Interviewer: The target is a bacterial cation transport regulator: MPYDSRDDIPDSARKVLPPHARTIYKEAFNSAWDEYDKPGDRRGDSSREETGHAVAWKAVEAKYKKGDDGNWHPKS

The starting binder is a nanobody: QLQLVESGGGLVQAGGSMRLSCAASKNIIFRGMGWHRQAPGKQRELVAKIFLDITDYADSVKGRFTISRDNTKNTVYLQMNSLKVEDTAVYYCAAETYIGDRTYWGQGTQVTVSS

Structure prediction before any mutation:
């Protein structure tokens, strides 16, 4: 289901993403959730939530990278 | 269905400038967007692409063309400067699905560069 706040995203993402990346995650997830409201619009047998999480991580990974400490940092 | 409508094409003299617009029917913030072109008798080729603030360009247009977007208008732009006759083509707006498995295309807009 869509998230109201960047702090409502899954703990596994929230714990390792800085605030701006959490905002990206939330907004990308919610955009995909709105577009992929039917099973036939999704890749393979993935659920609507699994599709939203994949899109959210793709958006985060465009601007952030996972550091050796497990936390995510801007690529610049 | 995501719909894309290009505008801004037309006739321009070599050395001139032109800005193309692509209006999308849905939110484009987290979507890969791009411009492609097809000259008569040639294959369609990538011109520029944008995802968030990350851009990439074909070598033939680097330094002359700039892709940008206005998320509040769901619109992508292609600013074309220092136009050459070889830039003559139909220009197509493209949008990837969120998972990147398909591409939505606009109807195209003609750009003609005269010497």
């Amino acid at each position: 289901m869509p998230y109201d706040s960047r702090d409502d995203i899954p703990d596994s993402a929230r714990k390792v993403l800085p605030p701006h990346a959490r905002t990206i995650y939330k907004e990308a997830f919610n955009s995909a959730w709105d577009e992929y409201d039917k099973p036939g619009d999704r890749r393979g047998d993935s659920s609507r939530e699994e599709t939203g999480h994949a899109v959210a991580w793709k958006a985060v990974e465009a601007k952030y990278k996972k550091g050796d400490d497990g936390n995510w940092h801007p690529k610049s | 269905q995501l719909q894309l409508v290009e505008s801004g094409g037309g006739l321009v003299q070599a050395g001139g400038s032109m800005r193309l617009s692509c209006a999308a029917s849905k939110n484009i913030i987290f979507r890969g967007m791009g411009w492609h072109r097809q000259a008569p008798g040639k294959q369609r080729e990538l011109v520029a692409k944008i995802f968030l603030d990350i851009t990439d360009y074909a070598d033939s247009v680097k330094g002359r063309f700039t892709i940008s977007r206005d998320n509040t208008k769901n619109t992508v732009y292609l600013q074309m400067n220092s136009l050459k006759v070889e830039d003559t083509a139909v220009y197509y707006c493209a949008a990837e699905t969120y998972i990147g498995d398909r591409t939505y295309w606009g109807q195209g807009t003609q750009v003609t560069v005269s010497s």

Where do they meet?

Designer: On a mostly helical surface. Numbering each chain sequentially, without an antibody scheme, the binder's CDR1 loop lies against target Glu27, Ala28 and Glu35, CDR2 against target Ala59, Ala62 and Lys63, and CDR3 around target Tyr36, Arg43 and Val55. All structures and binding effects here are computed, so they are plausible estimates rather than measurements.

Interviewer: The start is our baseline. In CDR2, Asp53 forms a salt bridge with target Lys63; in CDR3, Tyr98 nestles among target Ser31, Ala32, Glu35, Tyr36 and Val55. Do Asp53Ser and Tyr98Phe affect binding at all?

Designer: Yes, they are predicted to weaken it, and no reliable pose emerges. Losing the salt bridge may matter, but so may losing the tyrosine hydroxyl.

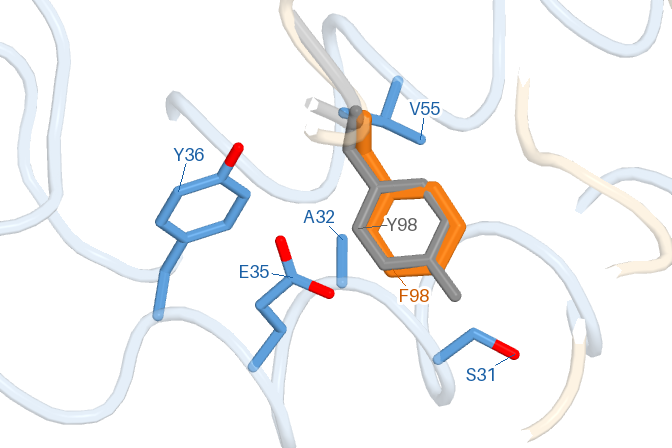
Tyr98Phe, with the old side chain gray, the new one orange, and target Ser31, Ala32, Glu35, Tyr36 and Val55 blue. In every panel, a dashed line is a polar contact in that particular model; the text goes by what most predictions agree on, which may be fewer bonds.

Interviewer: CDR1's Phe30 touches target Glu27, Ala28 and Ala59, CDR2's Phe51 touches target Ala59 and Ala62, and CDR3's Gly100 has no stable partner. What do Phe30Pro, Phe51Pro and Gly100Lys do?

Designer: They greatly weaken predicted binding, leaving the pose uncertain. The prolines remove aromatic surface and may distort both loops.

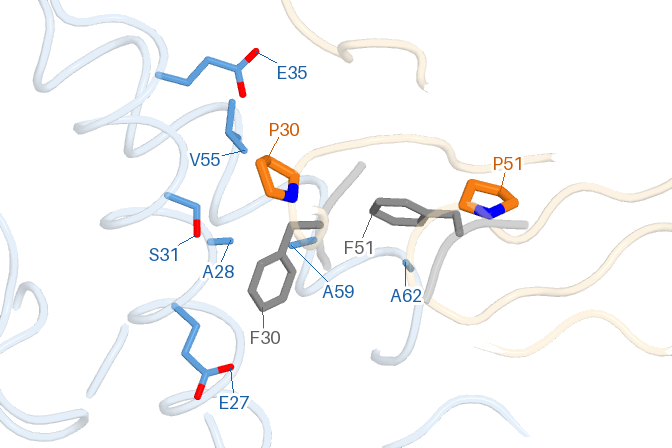
Phe30Pro and Phe51Pro near target Glu27, Ala28, Ala59 and Ala62.

Interviewer: Is a candidate with only Phe51Tyr, changing the ring beside target Ala59 and Ala62, a better binder than the baseline?

Designer: Yes, it is predicted to be better, and becomes the baseline. The tyrosine rests against target Lys58 and Ala62 and hydrogen-bonds to the backbone of target Ala59, which binder Leu52 now touches too. The hydroxyl probably anchors the ring without sacrificing packing.

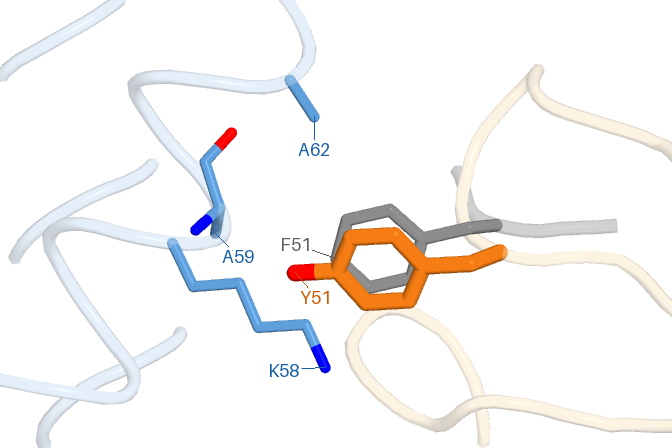
Phe51Tyr with target Lys58, Ala59 and Ala62.

Interviewer: Alongside those contacts, CDR1's Arg31 pairs with target Glu35. Is combining Arg31Glu, Tyr51Phe and Leu52Phe neutral?

Designer: No, it is predicted to be highly detrimental, with no dependable pose. Repulsion between the new glutamate and target Glu35 is one plausible contributor.

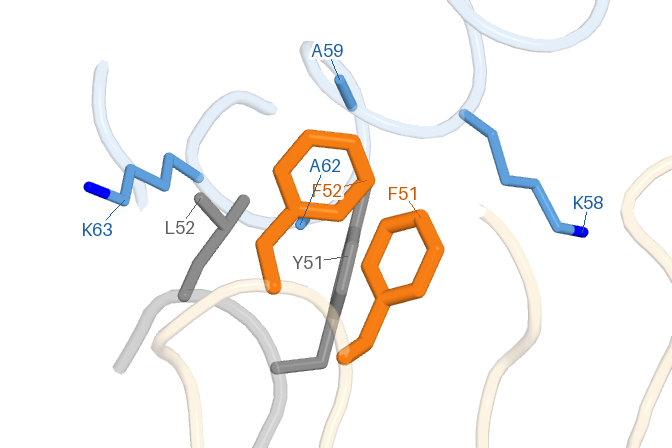
Tyr51Phe and Leu52Phe with target Lys58, Ala59, Ala62 and Lys63.

Interviewer: Binder Asp53 pairs with target Lys63, binder Ile54 touches target Ala62, and CDR3's Thr97 grazes target Glu35 and Tyr36. Do Asp53Trp, Ile54Asp and Thr97Lys undermine the baseline?

Designer: Yes, modelled binding falls. Tryptophan lies against target Ala62 and Lys63, and binder Ile99 reaches target Ala54, but the new aspartate and lysine find no lasting partners. The added packing apparently cannot repay the lost salt bridge and isoleucine contact.

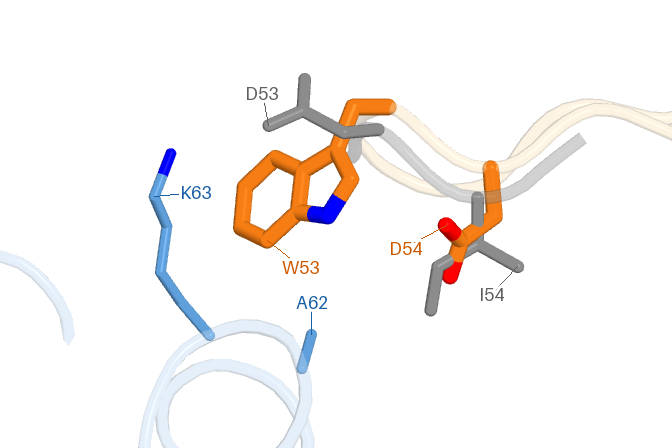
Asp53Trp and Ile54Asp beside target Ala62 and Lys63.

Interviewer: CDR1's Lys26 has no regular contact, binder Tyr51 bonds to target Ala59, and binder Tyr98 sits by target Glu35, Tyr36 and Val55. How do Lys26Arg, Tyr51Phe and Tyr98Leu affect the favorability of binding?

Designer: It is predicted to rise, making this the baseline. Arginine forms a salt bridge with target Glu35. Leucine keeps the tyrosine's packing, while its backbone hydrogen-bonds to target Tyr36 and Lys58. These gains may outweigh the hydrogen bond lost at binder position 51.

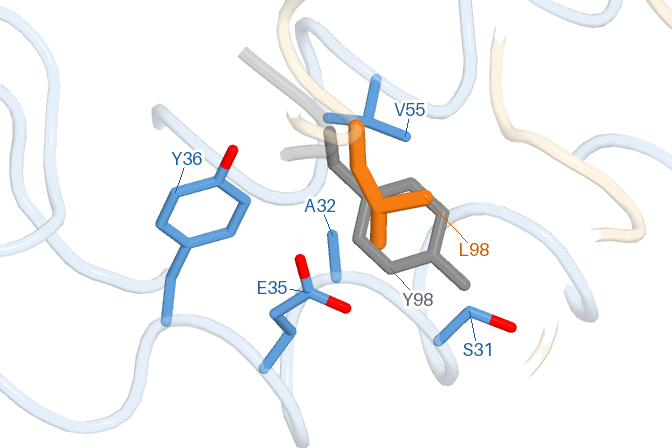
Tyr98Leu among target Ser31, Ala32, Glu35, Tyr36 and Val55.

Interviewer: Binder Arg26 now pairs with target Glu35, while CDR1's Gly32 holds nothing steadily. Do Arg26Lys and Gly32Asp change anything?

Designer: Not really; predicted binding is about the same, and the baseline stays. The aspartate gains a salt bridge to target Lys58, perhaps offsetting the loss of the arginine's bridge and some CDR3 contacts.

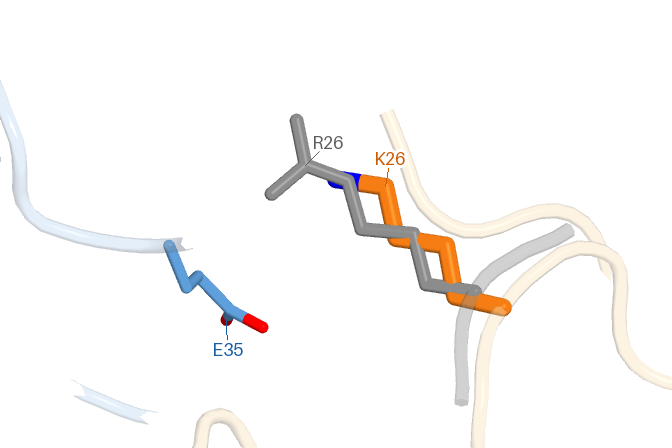
Arg26Lys near target Glu35.

Interviewer: Binder Phe30 and Phe51 cover target Ala28, Ala59 and Ala62, and binder Asp53 pairs with target Lys63. What do Phe30Tyr, Phe51Asp and Asp53Tyr do?

Designer: They sharply weaken computed binding. Binder Tyr30 misses target Ala59, binder Asp51 disengages, and binder Tyr53 merely leans on target Lys63. A carboxylate probably suits the alanine patch poorly, though the mutations cannot be separated.

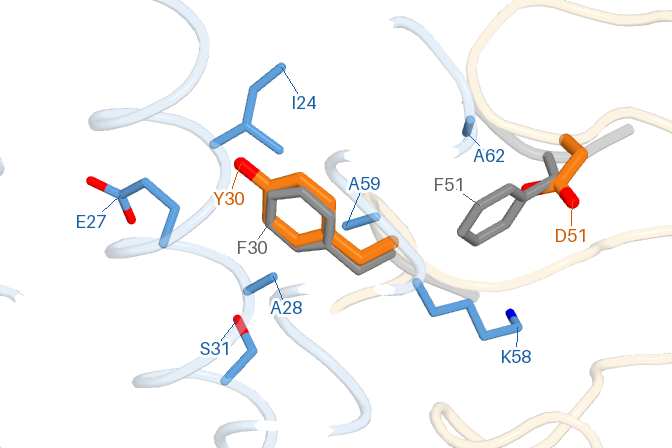
Phe30Tyr and Phe51Asp near target Glu27, Ala28, Ala59 and Ala62.

Interviewer: Binder Phe30 meets target Glu27, Ala28 and Ala59; binder Leu98 fills the space by target Glu35, Tyr36 and Val55. Is the Phe30Ser, Leu98Ser candidate better?

Designer: Yes, it is the better predicted binder and becomes the baseline. Binder Ser30 touches target Ala28 and hydrogen-bonds to target Ser31. Binder Ser98 hydrogen-bonds to target Glu35, with backbone bonds to target Glu35, Tyr36 and Lys58. Binder Asn27 also gains a bond to target Ser31, and binder Arg26 to the backbone of target Asp34. Small polar side chains may let both loops settle closer.

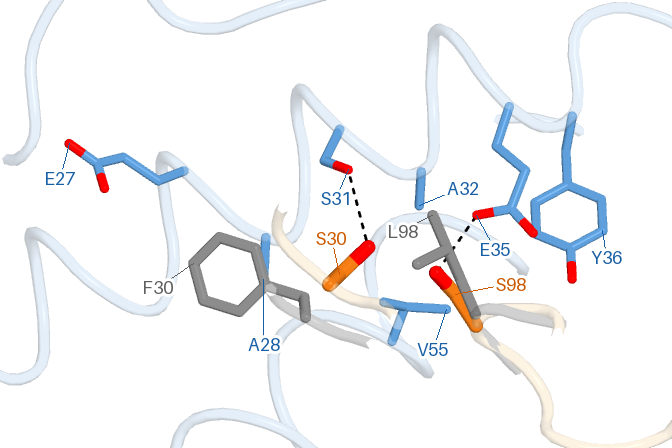
Leu98Ser and Phe30Ser with target Ala28, Ser31, Glu35 and Tyr36.

Interviewer: Binder Leu52 and Ile54 together cover target Ala59, Ala62 and Lys63, and CDR3's Asp101 brushes target Arg43. Are Leu52Gln, Ile54Val and Asp101Leu neutral?

Designer: No, predicted binding is far poorer, with no trustworthy pose. Reduced nonpolar packing in CDR2 and the lost charge near target Arg43 could both contribute.

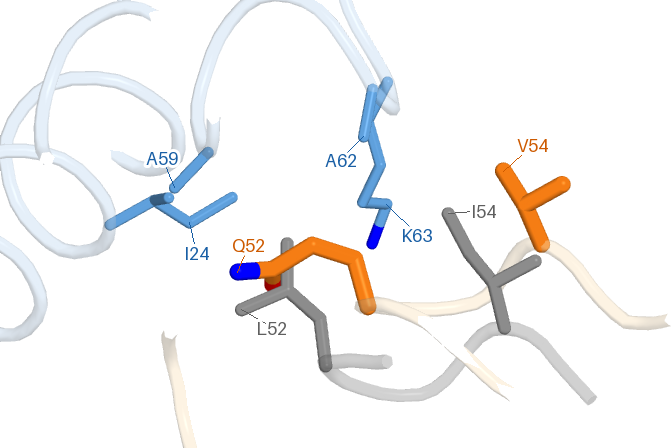
Leu52Gln and Ile54Val near target Ala59, Ala62 and Lys63.

Interviewer: Binder Ser98 bonds to target Glu35, Tyr36 and Lys58. Does Ser98Thr undermine that?

Designer: Yes, severely in the prediction, and the binder cannot be placed reliably. Threonine keeps the hydroxyl, and the larger leucine and tyrosine both fit earlier, so I suspect branching next to the backbone rather than size.

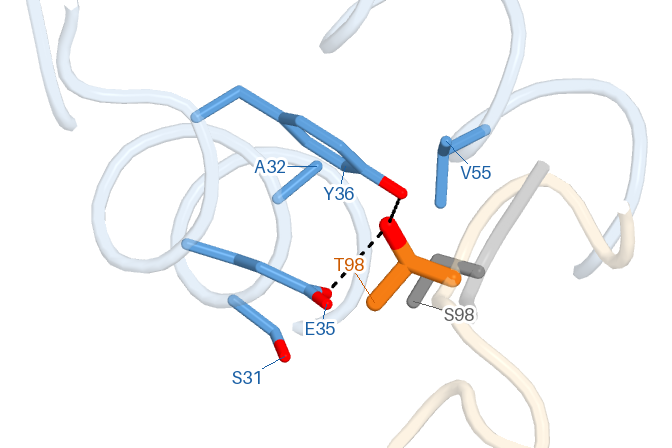
Ser98Thr among target Ser31, Ala32, Glu35, Tyr36 and Val55.

Interviewer: Beside that serine, binder Ile99 grips target Tyr36 and Arg43 through packing and backbone bonds, and binder Gly100 skims target Lys58. How do Ser98Asp, Ile99Leu and Gly100Lys affect favorability?

Designer: It is predicted to drop steeply, with the pose unresolved. Like charges may be meeting: aspartate near target Glu35, and lysine near target Lys58.

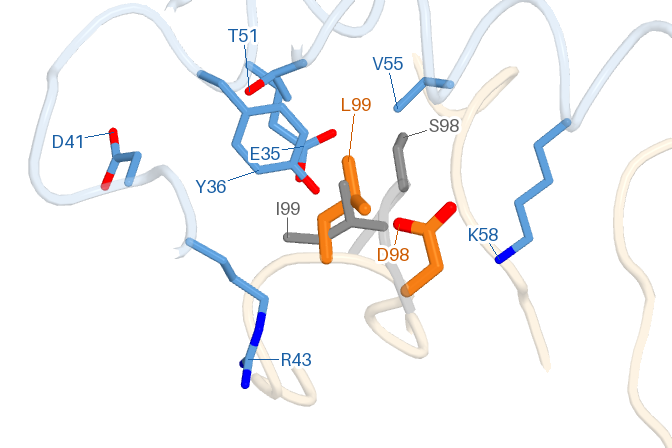
Ile99Leu and Ser98Asp with target Glu35, Tyr36, Arg43 and Lys58.

Interviewer: Binder Ser30 touches target Ala28 and bonds to target Ser31. Does Ser30Ile do anything?

Designer: Yes, it greatly weakens modelled binding. Isoleucine touches both residues but loses the hydrogen bond, and binder Asn27 and Ile29 lose packing against that helix. The serine seems to help seat its neighbors.

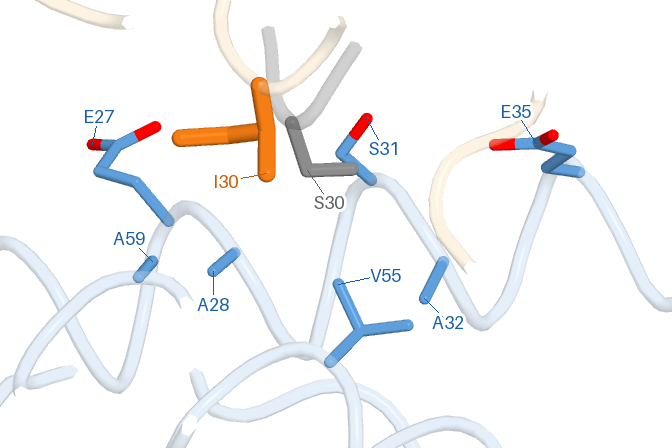
Ser30Ile beside target Glu27, Ala28 and Ser31.

Interviewer: Binder Arg31 lies along target Glu35 and forms a salt bridge with it. What does Arg31Leu do?

Designer: Expected binding becomes much weaker, without a credible pose. Leucine has no charge, which suggests that packing alone cannot replace the bridge.

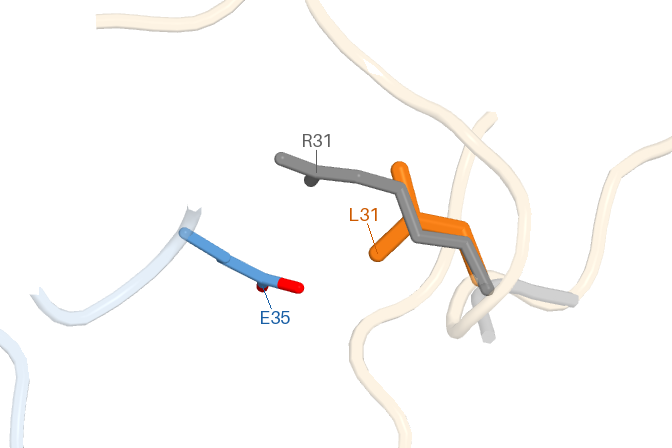
Arg31Leu near target Glu35, with the variant laid onto the earlier design's pose.

Interviewer: Binder Asp101 makes only glancing contact with target Arg43. Is the Asp101Trp candidate better?

Designer: No, it is predicted to be far poorer. Tryptophan also just grazes target Arg43, while binder Ile99 loses its backbone bond to that residue. These small contact changes don't fully explain so large a loss.

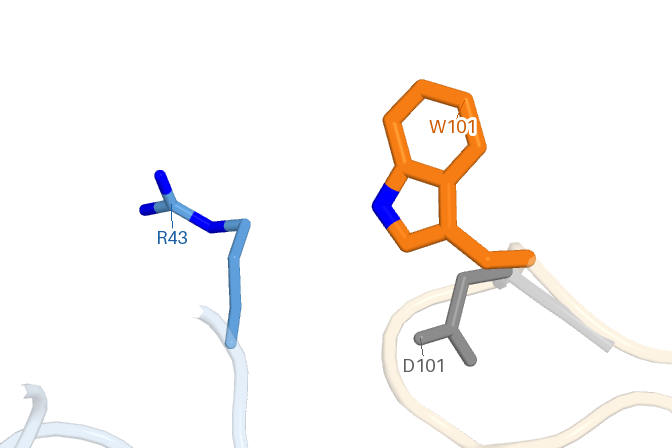
Asp101Trp near target Arg43.

Interviewer: In this baseline, binder Arg26 bonds to target Asp34 and Asp37. Binder Thr97 brushes target Glu35 and Tyr36, and binder Ile99 holds target Tyr36 and Arg43. Are Arg26Gln, Thr97Arg and Ile99Phe neutral?

Designer: No, they are computed to be very detrimental. The new arginine pairs with target Asp41, and phenylalanine reaches target Thr51, Ala54 and Val55. However, glutamine finds no partner, and the backbone bond to target Arg43 disappears. The new contacts apparently cannot make up for those displaced.

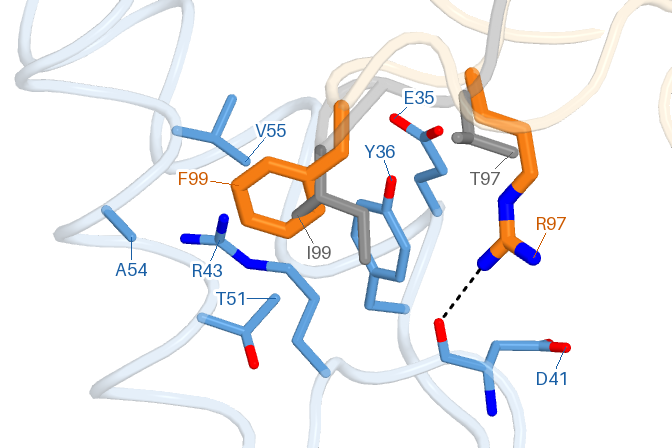
Ile99Phe and Thr97Arg with target Tyr36, Asp41, Arg43 and Val55.

Interviewer: Returning to binder Arg31 and its bridge to target Glu35, does Arg31Tyr undermine the baseline?

Designer: Yes, predicted binding suffers badly, and no pose is convincing. Even a large side chain able to hydrogen-bond seems no substitute for the positive charge.

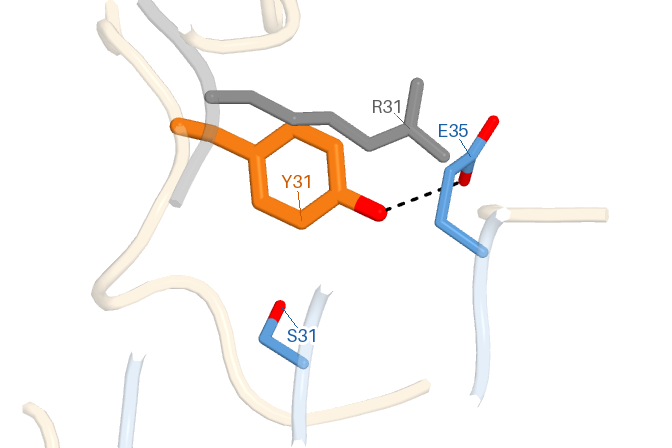
Arg31Tyr near target Ser31 and Glu35.

Interviewer: Binder Leu52 rests on target Ala59 and Lys63, and binder Gly100 just reaches target Lys58. How do Leu52Phe and Gly100Glu affect favorability?

Designer: It falls a long way in the prediction, and the placement is uncertain. The ring may crowd the helix, or CDR3 may need glycine's flexibility.

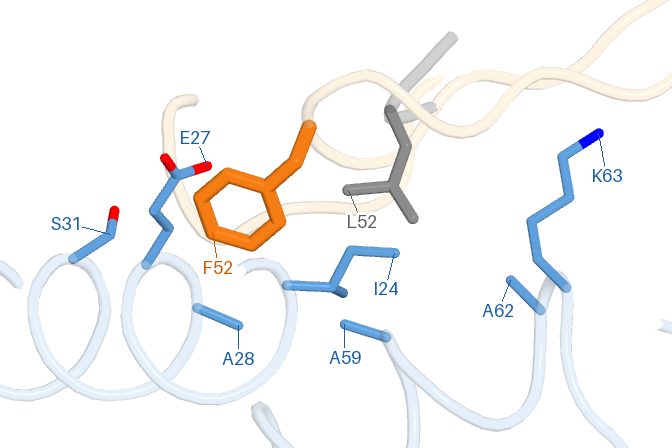
Leu52Phe near target Ile24, Ala59, Ala62 and Lys63.

Interviewer: Binder Arg26 holds target Asp34 and Asp37, binder Leu52 meets target Ala59 and Lys63, and binder Asp101 grazes target Arg43. Do Arg26Tyr, Leu52Asp and Asp101Glu change binding?

Designer: Yes, they are predicted to weaken it greatly. The pose shifts, and the new aspartate bonds to target His20 and Lys63, but the tyrosine and glutamate hold nothing steadily. Binder Asn27 and Ile29 also release target Ser31, so disrupted CDR1 anchoring may outweigh the gains.

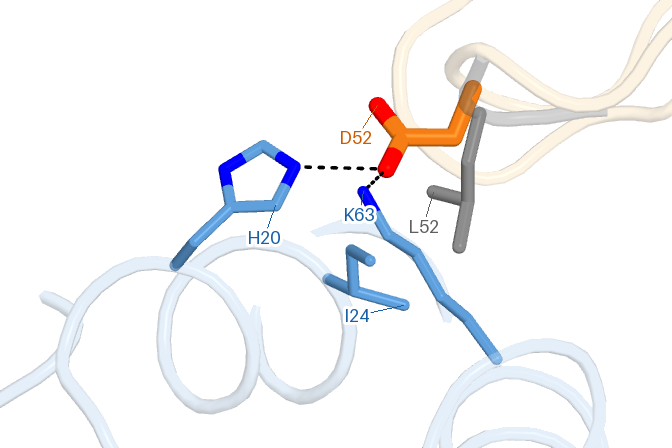
Leu52Asp with target His20, Ile24 and Lys63, with the old binder laid onto the new pose.

Interviewer: Which candidate is best overall?

Designer: The one carrying Lys26Arg, Phe30Ser and Tyr98Ser, predicted to bind far better than the start: QLQLVESGGGLVQAGGSMRLSCAASRNIISRGMGWHRQAPGKQRELVAKIFLDITDYADSVKGRFTISRDNTKNTVYLQMNSLKVEDTAVYYCAAETSIGDRTYWGQGTQVTVSS

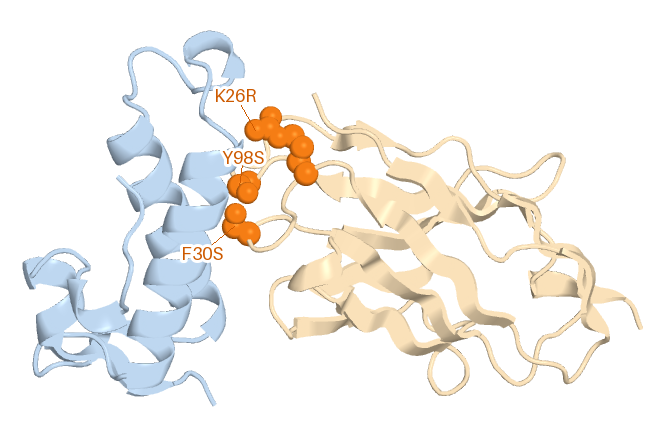
The final complex, with the target pale blue, the binder pale orange, and side chains differing from the start as orange spheres.

Interviewer: What does this target want from a binder?

Designer: The predictions favor a polar, positively charged CDR1: Arg31 against target Glu35, and a small Ser30 bonding to target Ser31. Single mutations support both. Binder Arg26, near target Asp34 and Asp37, has support only from combinations.

In CDR2, they favor an aromatic residue at 51, with Leu52 and Ile54, over the patch around target Ala59 and Ala62, plus binder Asp53 opposite target Lys63. Tyrosine beats phenylalanine at 51 in the only direct comparison, although the best candidate carries phenylalanine.

In CDR3, they favor Ser98 and Ile99, whose backbones bond to target Glu35, Tyr36, Arg43 and Lys58, along with keeping binder Asp101. They argue against isoleucine at binder position 30, threonine at 98, and removing the charge at 31. Less directly, they also disfavor prolines in the contact loops, acids on the alanine patch, and charged replacements for binder Gly100.